# Designing a nanobody against an ArnR1-like winged helix domain

The starting design was a 120-residue nanobody whose three binding loops (CDRs) lay against an ArnR1-like winged helix-turn-helix domain-containing protein from Geoglobus ahangari.

Target: MLSGNALKVLNLINENVNEFEKLRKSTRLPEKILSGIIEELKNGEFIVEEGNSYKITKKGIEELKKLKI

Starting nanobody: QVQLVESGGGLVQAGGSLRLSCAASGSIFFILVMGWYRQAPGKQREVVATSTGTLILRYADSVKGRFTISRDNDKNTVDLQMNNLKPEDTADYYCRALDLDPDGSEYHYWGQGTQVTVSS

A model of the two together, with the target as the first chain:
């Protein structure tokens, strides 16, 4: 299960806040913490890295859709 | 903690439009889910529309095509544009937010509500 911060980072990537430095500034998370989240998202196949940016996958979108309340 | 403040309710004739707005305040960088619920007299509270970021999660079948949810993540606001209003849309409308802390604990927040009355 993705952590709360991982879900928020995933959502931001879907909103085109999709480069490491943009994410660092938007989240204000420590670099090491954010790097760990990015690796978690990549290893889970929720995102892919393309050049200097990240892109949400279909699996990532489906994970966000589980937030139906 | 997060506080939700709704605005935009009122009295409108059938066929008219209203725009509800909800602003969230608190010490957080991103509220995960925001949305609108409503409760008509004598009925249970029901979902109207929810979203995560700009990804729409739900619309009630009764409002599809007439209502539009939108979010501004920078301001942590969520709006509900209500067009072609009908008397059956008369209800108290509540803003709801869901947030998670880093360990996955859920925090649910509700606003105080704003009344929408649609006259025939």
């Amino acid at each position: 299960m993705l952590s709360g911060n991982a879900l928020k980072v995933l959502n931001l990537i879907n909103e085109n806040v999709n480069e490491f430095e943009k994410l660092r500034k938007s989240t204000r998370l420590p670099e090491k913490i954010l790097s760990g989240i990015i690796e978690e998202l990549k290893n889970g196949e929720f995102i892919v890295e393309e050049g200097n940016s990240y892109k949400i996958t279909k699996k990532g979108i489906e994970e966000l859709k589980k937030l139906k309340i | 903690q997060v506080q939700l403040v709704e605005s935009g309710g009122g009295l409108v004739q059938a066929g008219g439009s209203l725009r509800l707005s909800c602003a969230a305040s608190g010490s957080i960088f991103f509220i995960l889910v925001m949305g609108w619920y409503r409760q008509a007299p004598g009925k249970q509270r029901e979902v109207v529309a929810t979203s995560t970021g700009t990804l729409i999660l739900r619309y009630a079948d009764s409002v599809k095509g007439r209502f539009t949810i939108s979010r501004d993540n920078d301001k942590n606001t969520v709006d509900l544009q209500m067009n072609n209003l009908k008397p059956e849309d008369t209800a108290d409308y509540y803003c709801r937010a869901l947030d998670l802390d880093p360990d996955g604990s859920e925090y649910h927040y509700w606003g105080q509500g704003t009344q929408v009355t649609v006259s025939s």

Residues are numbered sequentially along each chain, not by an antibody scheme. All structures and outcomes here were computed predictions, not laboratory measurements.

The nanobody straddled two stretches of the target. CDR1 and part of CDR3 met the N-terminal helix around target Lys8. CDR2 reached from target Asn11 and Glu15 across to Leu64 and Lys65, while several binder side chains gathered around the target's tail, Leu67 to Ile69.

## CDR2 and its neighbors

In step 1, the binder carrying T52Y/L100I/H108Y showed a gain in predicted affinity over the start. Binder Thr52 had hydrogen-bonded to target Asn11 and touched Leu67; the longer Tyr52 lay against Leu64 and Lys65 and bonded to the Lys65 backbone. In CDR3, Ile100 kept the contact with target Gly4 but lost a backbone bond to Lys8, and Tyr108 reached Ile69, which histidine had not steadily touched. The pose shifted, bringing binder Ile56 onto target Ile61. Added nonpolar packing may explain the gain, though no single mutation could be credited. All three were carried forward.

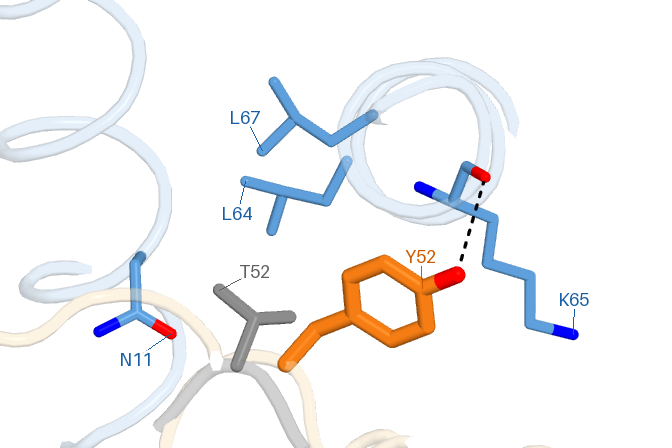
T52Y near target Asn11, Leu64, Lys65 and Leu67, with the old side chain gray, the new one orange and target residues blue. The close-ups each come from a single predicted structure, whose polar contacts are dashed; the description keeps to bonds found in a majority of the models.

In step 2, G53S was predicted to impair binding severely. Binder Gly53 had only grazed target Asn11 and Glu15. Serine hydrogen-bonded to Asn14 and touched Glu15, but neighboring binder Leu55 lost its hold on Glu15. The loop may have needed glycine's small size or backbone freedom more than another hydrogen bond.

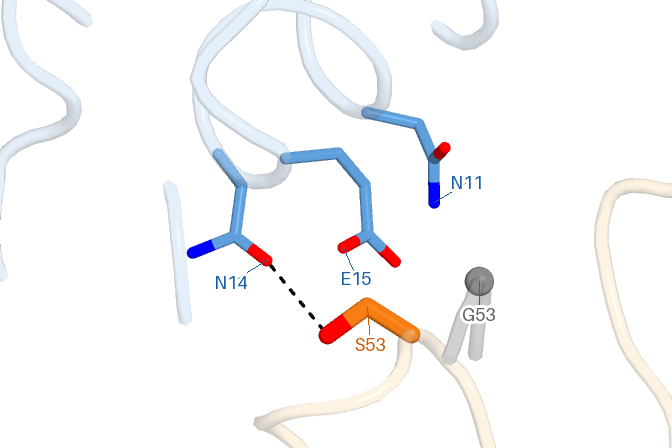
G53S beside target Asn11, Asn14 and Glu15.

In step 3, the predicted effect of F30I/Y52T/I100L was strongly unfavorable. Binder Thr52 and Leu100 recovered their original contacts, while Ile56 left target Ile61 and Leu64. In CDR1, Ile30 kept target Leu12 but exchanged Lys8 for Asn11. Two aromatic rings and some packing on the C-terminal helix disappeared together, so the cause could not be narrowed further.

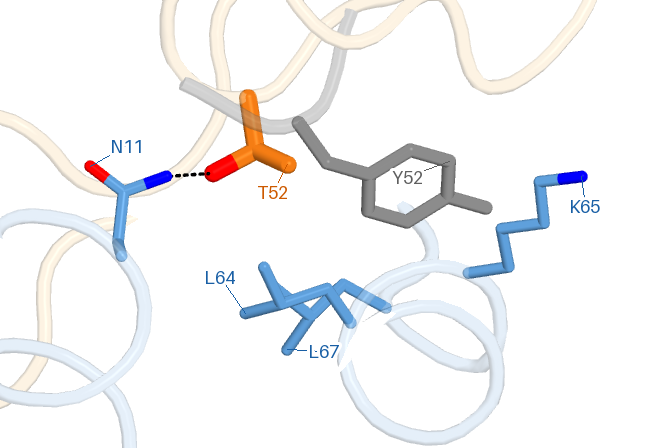
Y52T among target Asn11, Leu64, Lys65 and Leu67.

In step 4, introducing F29L/Y52I left predicted affinity about the same, and the pair was not kept. Binder position 29 made no steady contact with either side chain. Ile52 could not reproduce tyrosine's bond to the target Lys65 backbone, but it covered Leu64, Lys65 and Leu67, suggesting that a nonpolar side chain could also serve here.

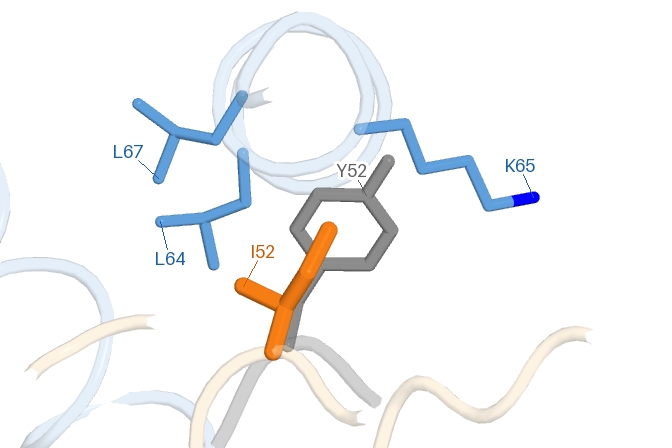
Y52I beside target Leu64, Lys65 and Leu67.

## The loops along the N-terminal helix

In step 5, the binder carrying F29L alone showed a large loss of predicted affinity against the best design so far. Phe29 had made no steady contact, and leucine merely brushed target Lys8. The contacts did not explain the loss, or why the same mutation had been tolerated alongside Ile52.

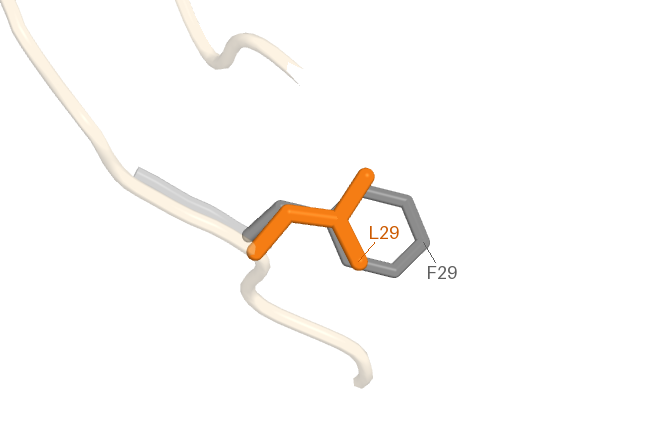
F29L, with no target residue close enough to be drawn.

In step 6, D101Q/G104S/Y108K made little predicted difference to binding and was not kept. In CDR3, Gln101 lost aspartate's faint contact with target Asn5, while Ser104 gained a hydrogen bond to the Gly4 backbone. Lys108 stayed on target Ile69 and bonded to the Lys68 backbone. These gains may have been offset in CDR1, which lost packing on target Leu7 and Leu12.

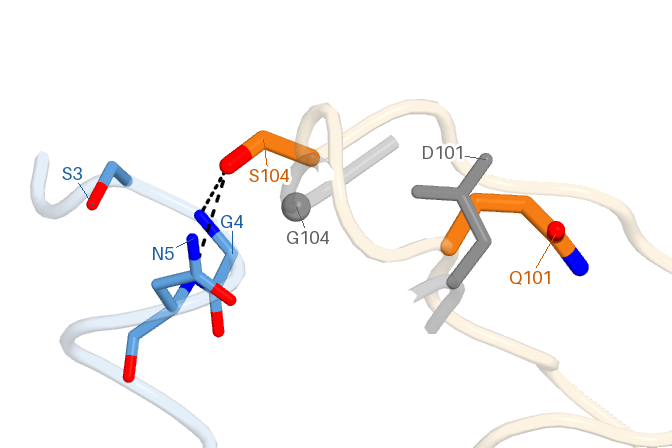
G104S and D101Q near target Ser3, Gly4 and Asn5.

In step 7, the predicted effect of Y52E/L98F/P102N was strongly unfavorable. Binder Glu52 hardly touched the target, giving up tyrosine's contacts with Leu64 and Lys65. Phe98 met target Ile69 instead of Leu67, and Asn102 lost proline's backbone bond to Asn5. A carboxylate is costly to bury beside leucine, which may have contributed along with the CDR3 changes.

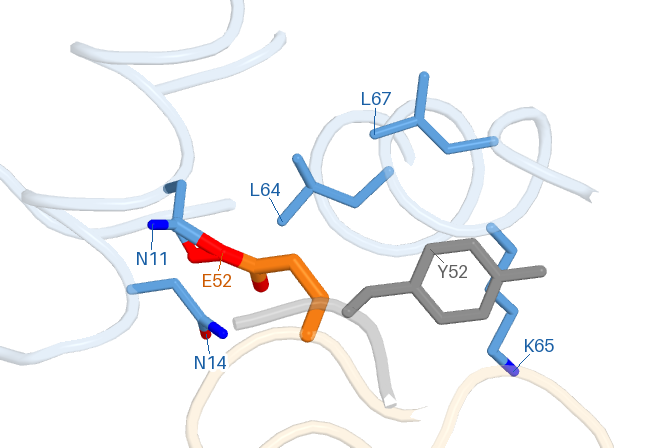
Y52E near target Asn11, Asn14, Leu64, Lys65 and Leu67.

In step 8, introducing I28S/F29L sharply lowered predicted affinity. Neither CDR1 position touched the target steadily before or after, yet the pose shifted: binder Phe30 moved from target Lys8 to Glu15, and Leu32 left Leu7 and Asn11. The mutated residues may have helped shape the loop, although F29L alone had already produced a large predicted loss.

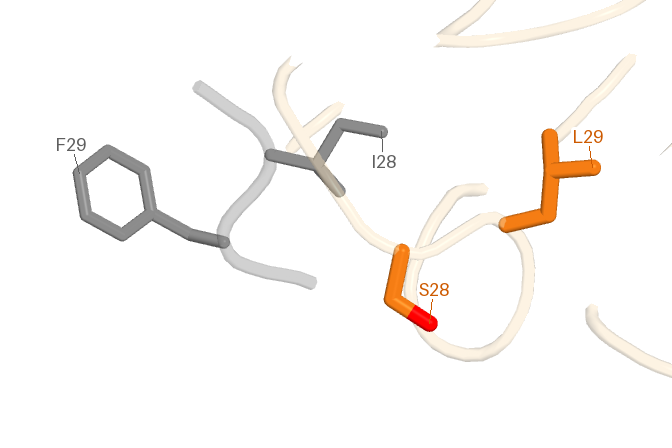
I28S and F29L, with the old binder laid onto the new pose and no target residue close enough to be drawn.

## Around target Lys8 and Glu15

In step 9, the binder carrying G53Y/L55N/R58P showed a large loss of predicted affinity and could not be placed reliably on the target. Binder Leu55 had rested on target Glu15, and Arg58 had bonded to the Lys65 backbone. A bulky ring in place of Gly53 and a backbone-restricting proline could each have distorted CDR2.

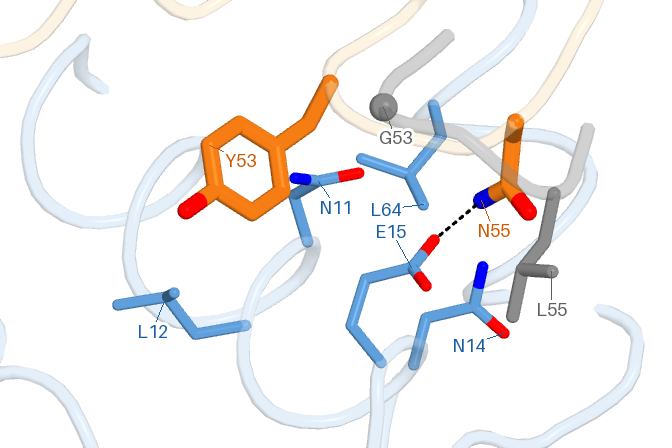
L55N and G53Y near target Asn11, Leu12, Asn14, Glu15 and Leu64.

In step 10, F30N/D101S/Y108V was predicted to impair binding severely, again leaving no trustworthy pose. Binder Phe30 had covered target Lys8 and Leu12, Tyr108 had covered Ile69, and Asp101 had only skimmed Asn5. Replacing both rings with smaller side chains plausibly removed packing at two separate sites.

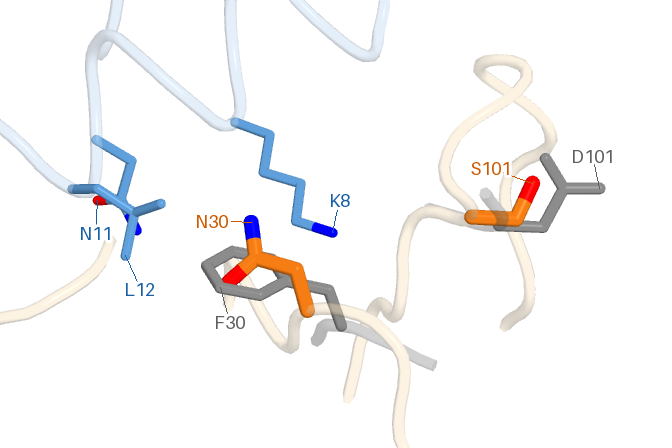
F30N and D101S, shown with target Lys8, Asn11 and Leu12.

In step 11, the predicted effect of T54R/L55G was roughly neutral, and the pair was not kept. Binder Thr54 had engaged target Glu15 through both backbone and side chain. Arg54 kept the backbone bond and added bonds to Asn14 and Asn16, whereas Gly55 gave up leucine's packing on Glu15. New polar contacts apparently balanced losses here and elsewhere, including binder Pro102's bond to target Asn5.

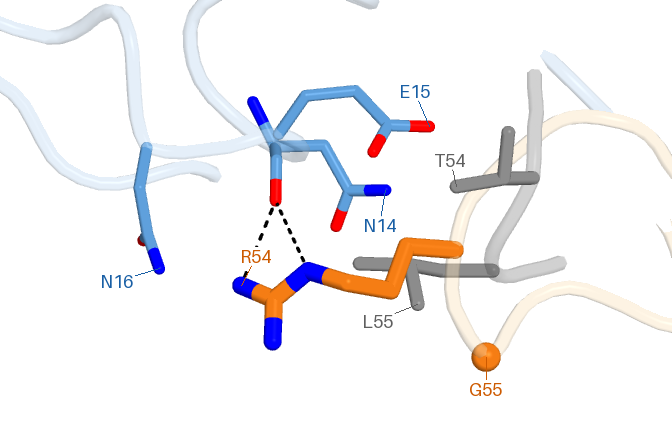
T54R and L55G beside target Asn14, Glu15 and Asn16.

In step 12, introducing F30A/Y52G greatly lowered predicted affinity, and no dependable complex emerged. Alanine and glycine offered little to replace binder Phe30 on target Lys8 and Leu12, or Tyr52 on Leu64 and Lys65. The mutations probably stripped packing from both helices at once.

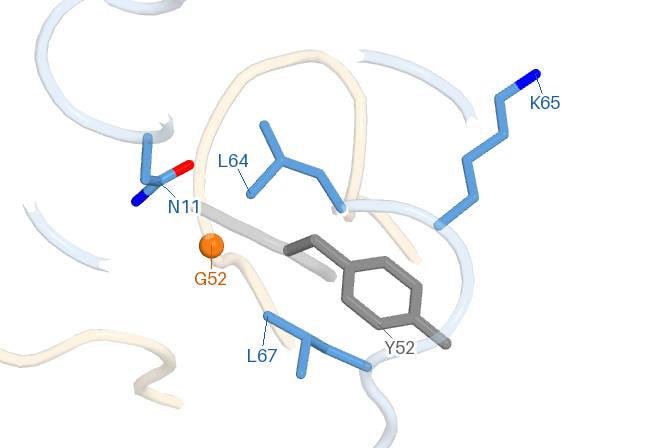
Y52G near target Asn11, Leu64, Lys65 and Leu67.

In step 13, the binder carrying F30G/V33I/Y108D showed a large loss of predicted affinity, and its placement was uncertain. Gly30 had no side chain to lay on target Lys8 and Leu12. Binder Val33 and Tyr108 had both touched target Ile69; the mutations added bulk at one and a negative charge at the other. Any of the three might have contributed.

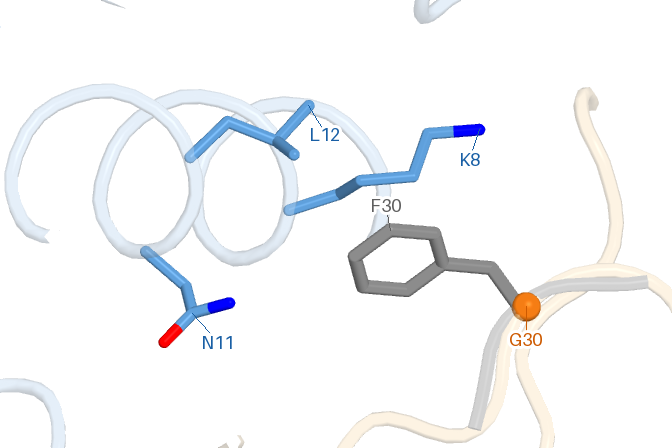
F30G near target Lys8, Asn11 and Leu12, with the variant laid onto the earlier design's pose.

## Target Lys65 and the tail

In step 14, F29L/R58E was predicted to improve binding, and both mutations were carried forward. Binder Leu29 still made no steady contact. Arg58 had bonded to the target Lys65 backbone, placing like charges near each other; Glu58 instead packed against that lysine and formed a salt bridge. Binder Thr50, Arg96 and Leu98 gained contacts with target Ile69, although some packing on Leu7, Leu12 and Leu64 was lost. Because F29L alone had been unfavorable in the same background, the comparison pointed to R58E, probably through charge complementarity.

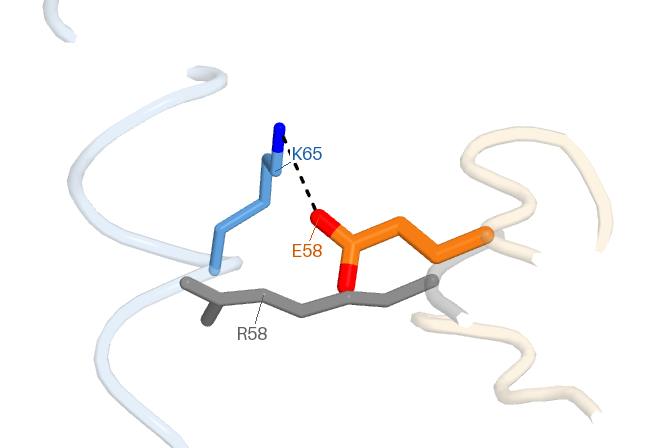
R58E beside target Lys65.

In step 15, the predicted effect of V33T was favorable, and it was kept. Threonine is close to valine in shape but replaces one methyl group with a hydroxyl. Binder Thr33 therefore retained the packing on target Ile69 while adding a hydrogen bond to the Leu67 backbone, a likely source of the gain. Binder Tyr52 also settled onto target Leu67 and Lys68, while Leu98 left Ile69.

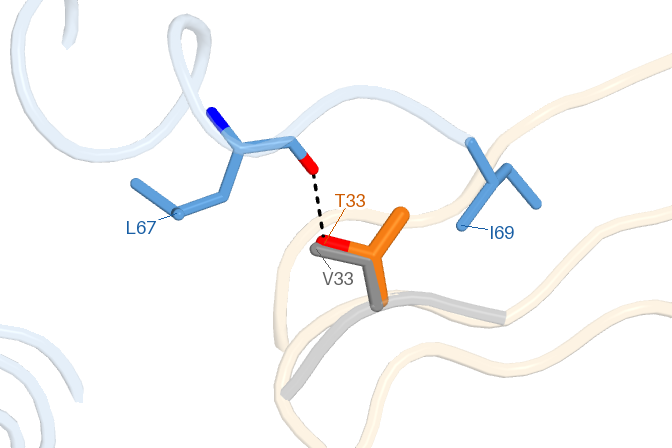
V33T beside target Leu67 and Ile69.

In step 16, introducing T33F/I100F/P102S sharply lowered predicted affinity and left no credible binding pose. Phenylalanine could not supply binder Thr33's hydrogen bond, and a second ring replaced Ile100, which by then rested on target Leu67. The two may have crowded the tail. Serine may also have loosened the CDR3 backbone where Pro102 had bonded to target Gly4 and Asn5.

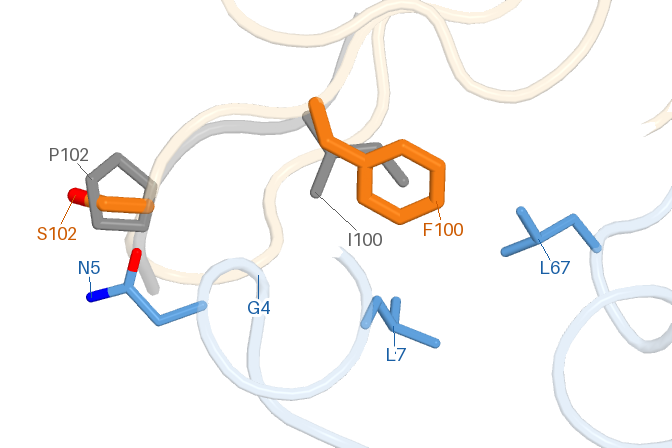
P102S and I100F near target Gly4, Asn5, Leu7 and Leu67.

## The resulting interface

The best design overall came from step 15 and carried F29L/V33T/T52Y/R58E/L100I/H108Y. It had a confidently modelled interface and was predicted to bind far better than the start.

Final nanobody: QVQLVESGGGLVQAGGSLRLSCAASGSILFILTMGWYRQAPGKQREVVATSYGTLILEYADSVKGRFTISRDNDKNTVDLQMNNLKPEDTADYYCRALDIDPDGSEYYYWGQGTQVTVSS

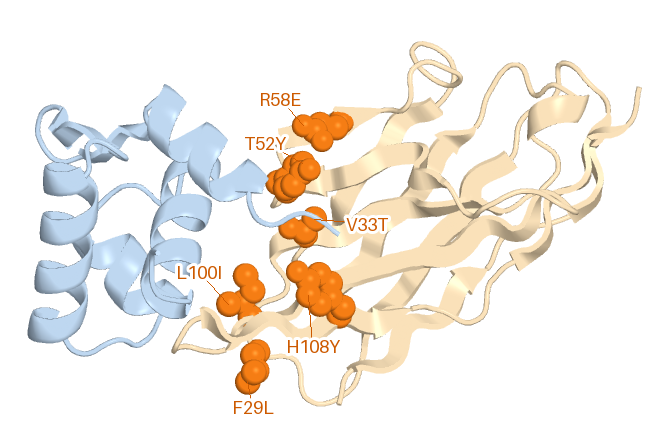
The whole final complex, with the target pale blue, the binder pale orange and side chains that differ from the start as orange spheres.

The predictions favored enclosing the target's tail with nonpolar surface while hydrogen-bonding to its backbone. Binder Leu32, Leu98 and Ile100 covered target Leu67, and Tyr37, Thr50, Arg96 and Tyr108 surrounded Ile69, with Tyr37 and Arg96 also bonding to its backbone. Position 33 suited a small hydroxyl-bearing side chain that could both pack and bond.

On the C-terminal helix, the predictions favored an acidic residue at binder position 58 opposite target Lys65, with Ile56 against Ile61 and Leu64. Position 52 suited a sizeable side chain with nonpolar surface, either tyrosine or, alongside Leu29, isoleucine. On the N-terminal helix, they favored keeping binder Phe30 against target Lys8 and Asn11, a backbone bond from position 54 to Glu15, and Pro102 beside Gly4 and Asn5.

The clearest change to avoid was a side chain at binder position 53. Smaller residues at 30, small or acidic ones at 52, and added bulk at 33 also accompanied large predicted losses, though always with other mutations. Leu29 was tolerated only in certain combinations, so even a position without steady target contact could not be assumed safe to change.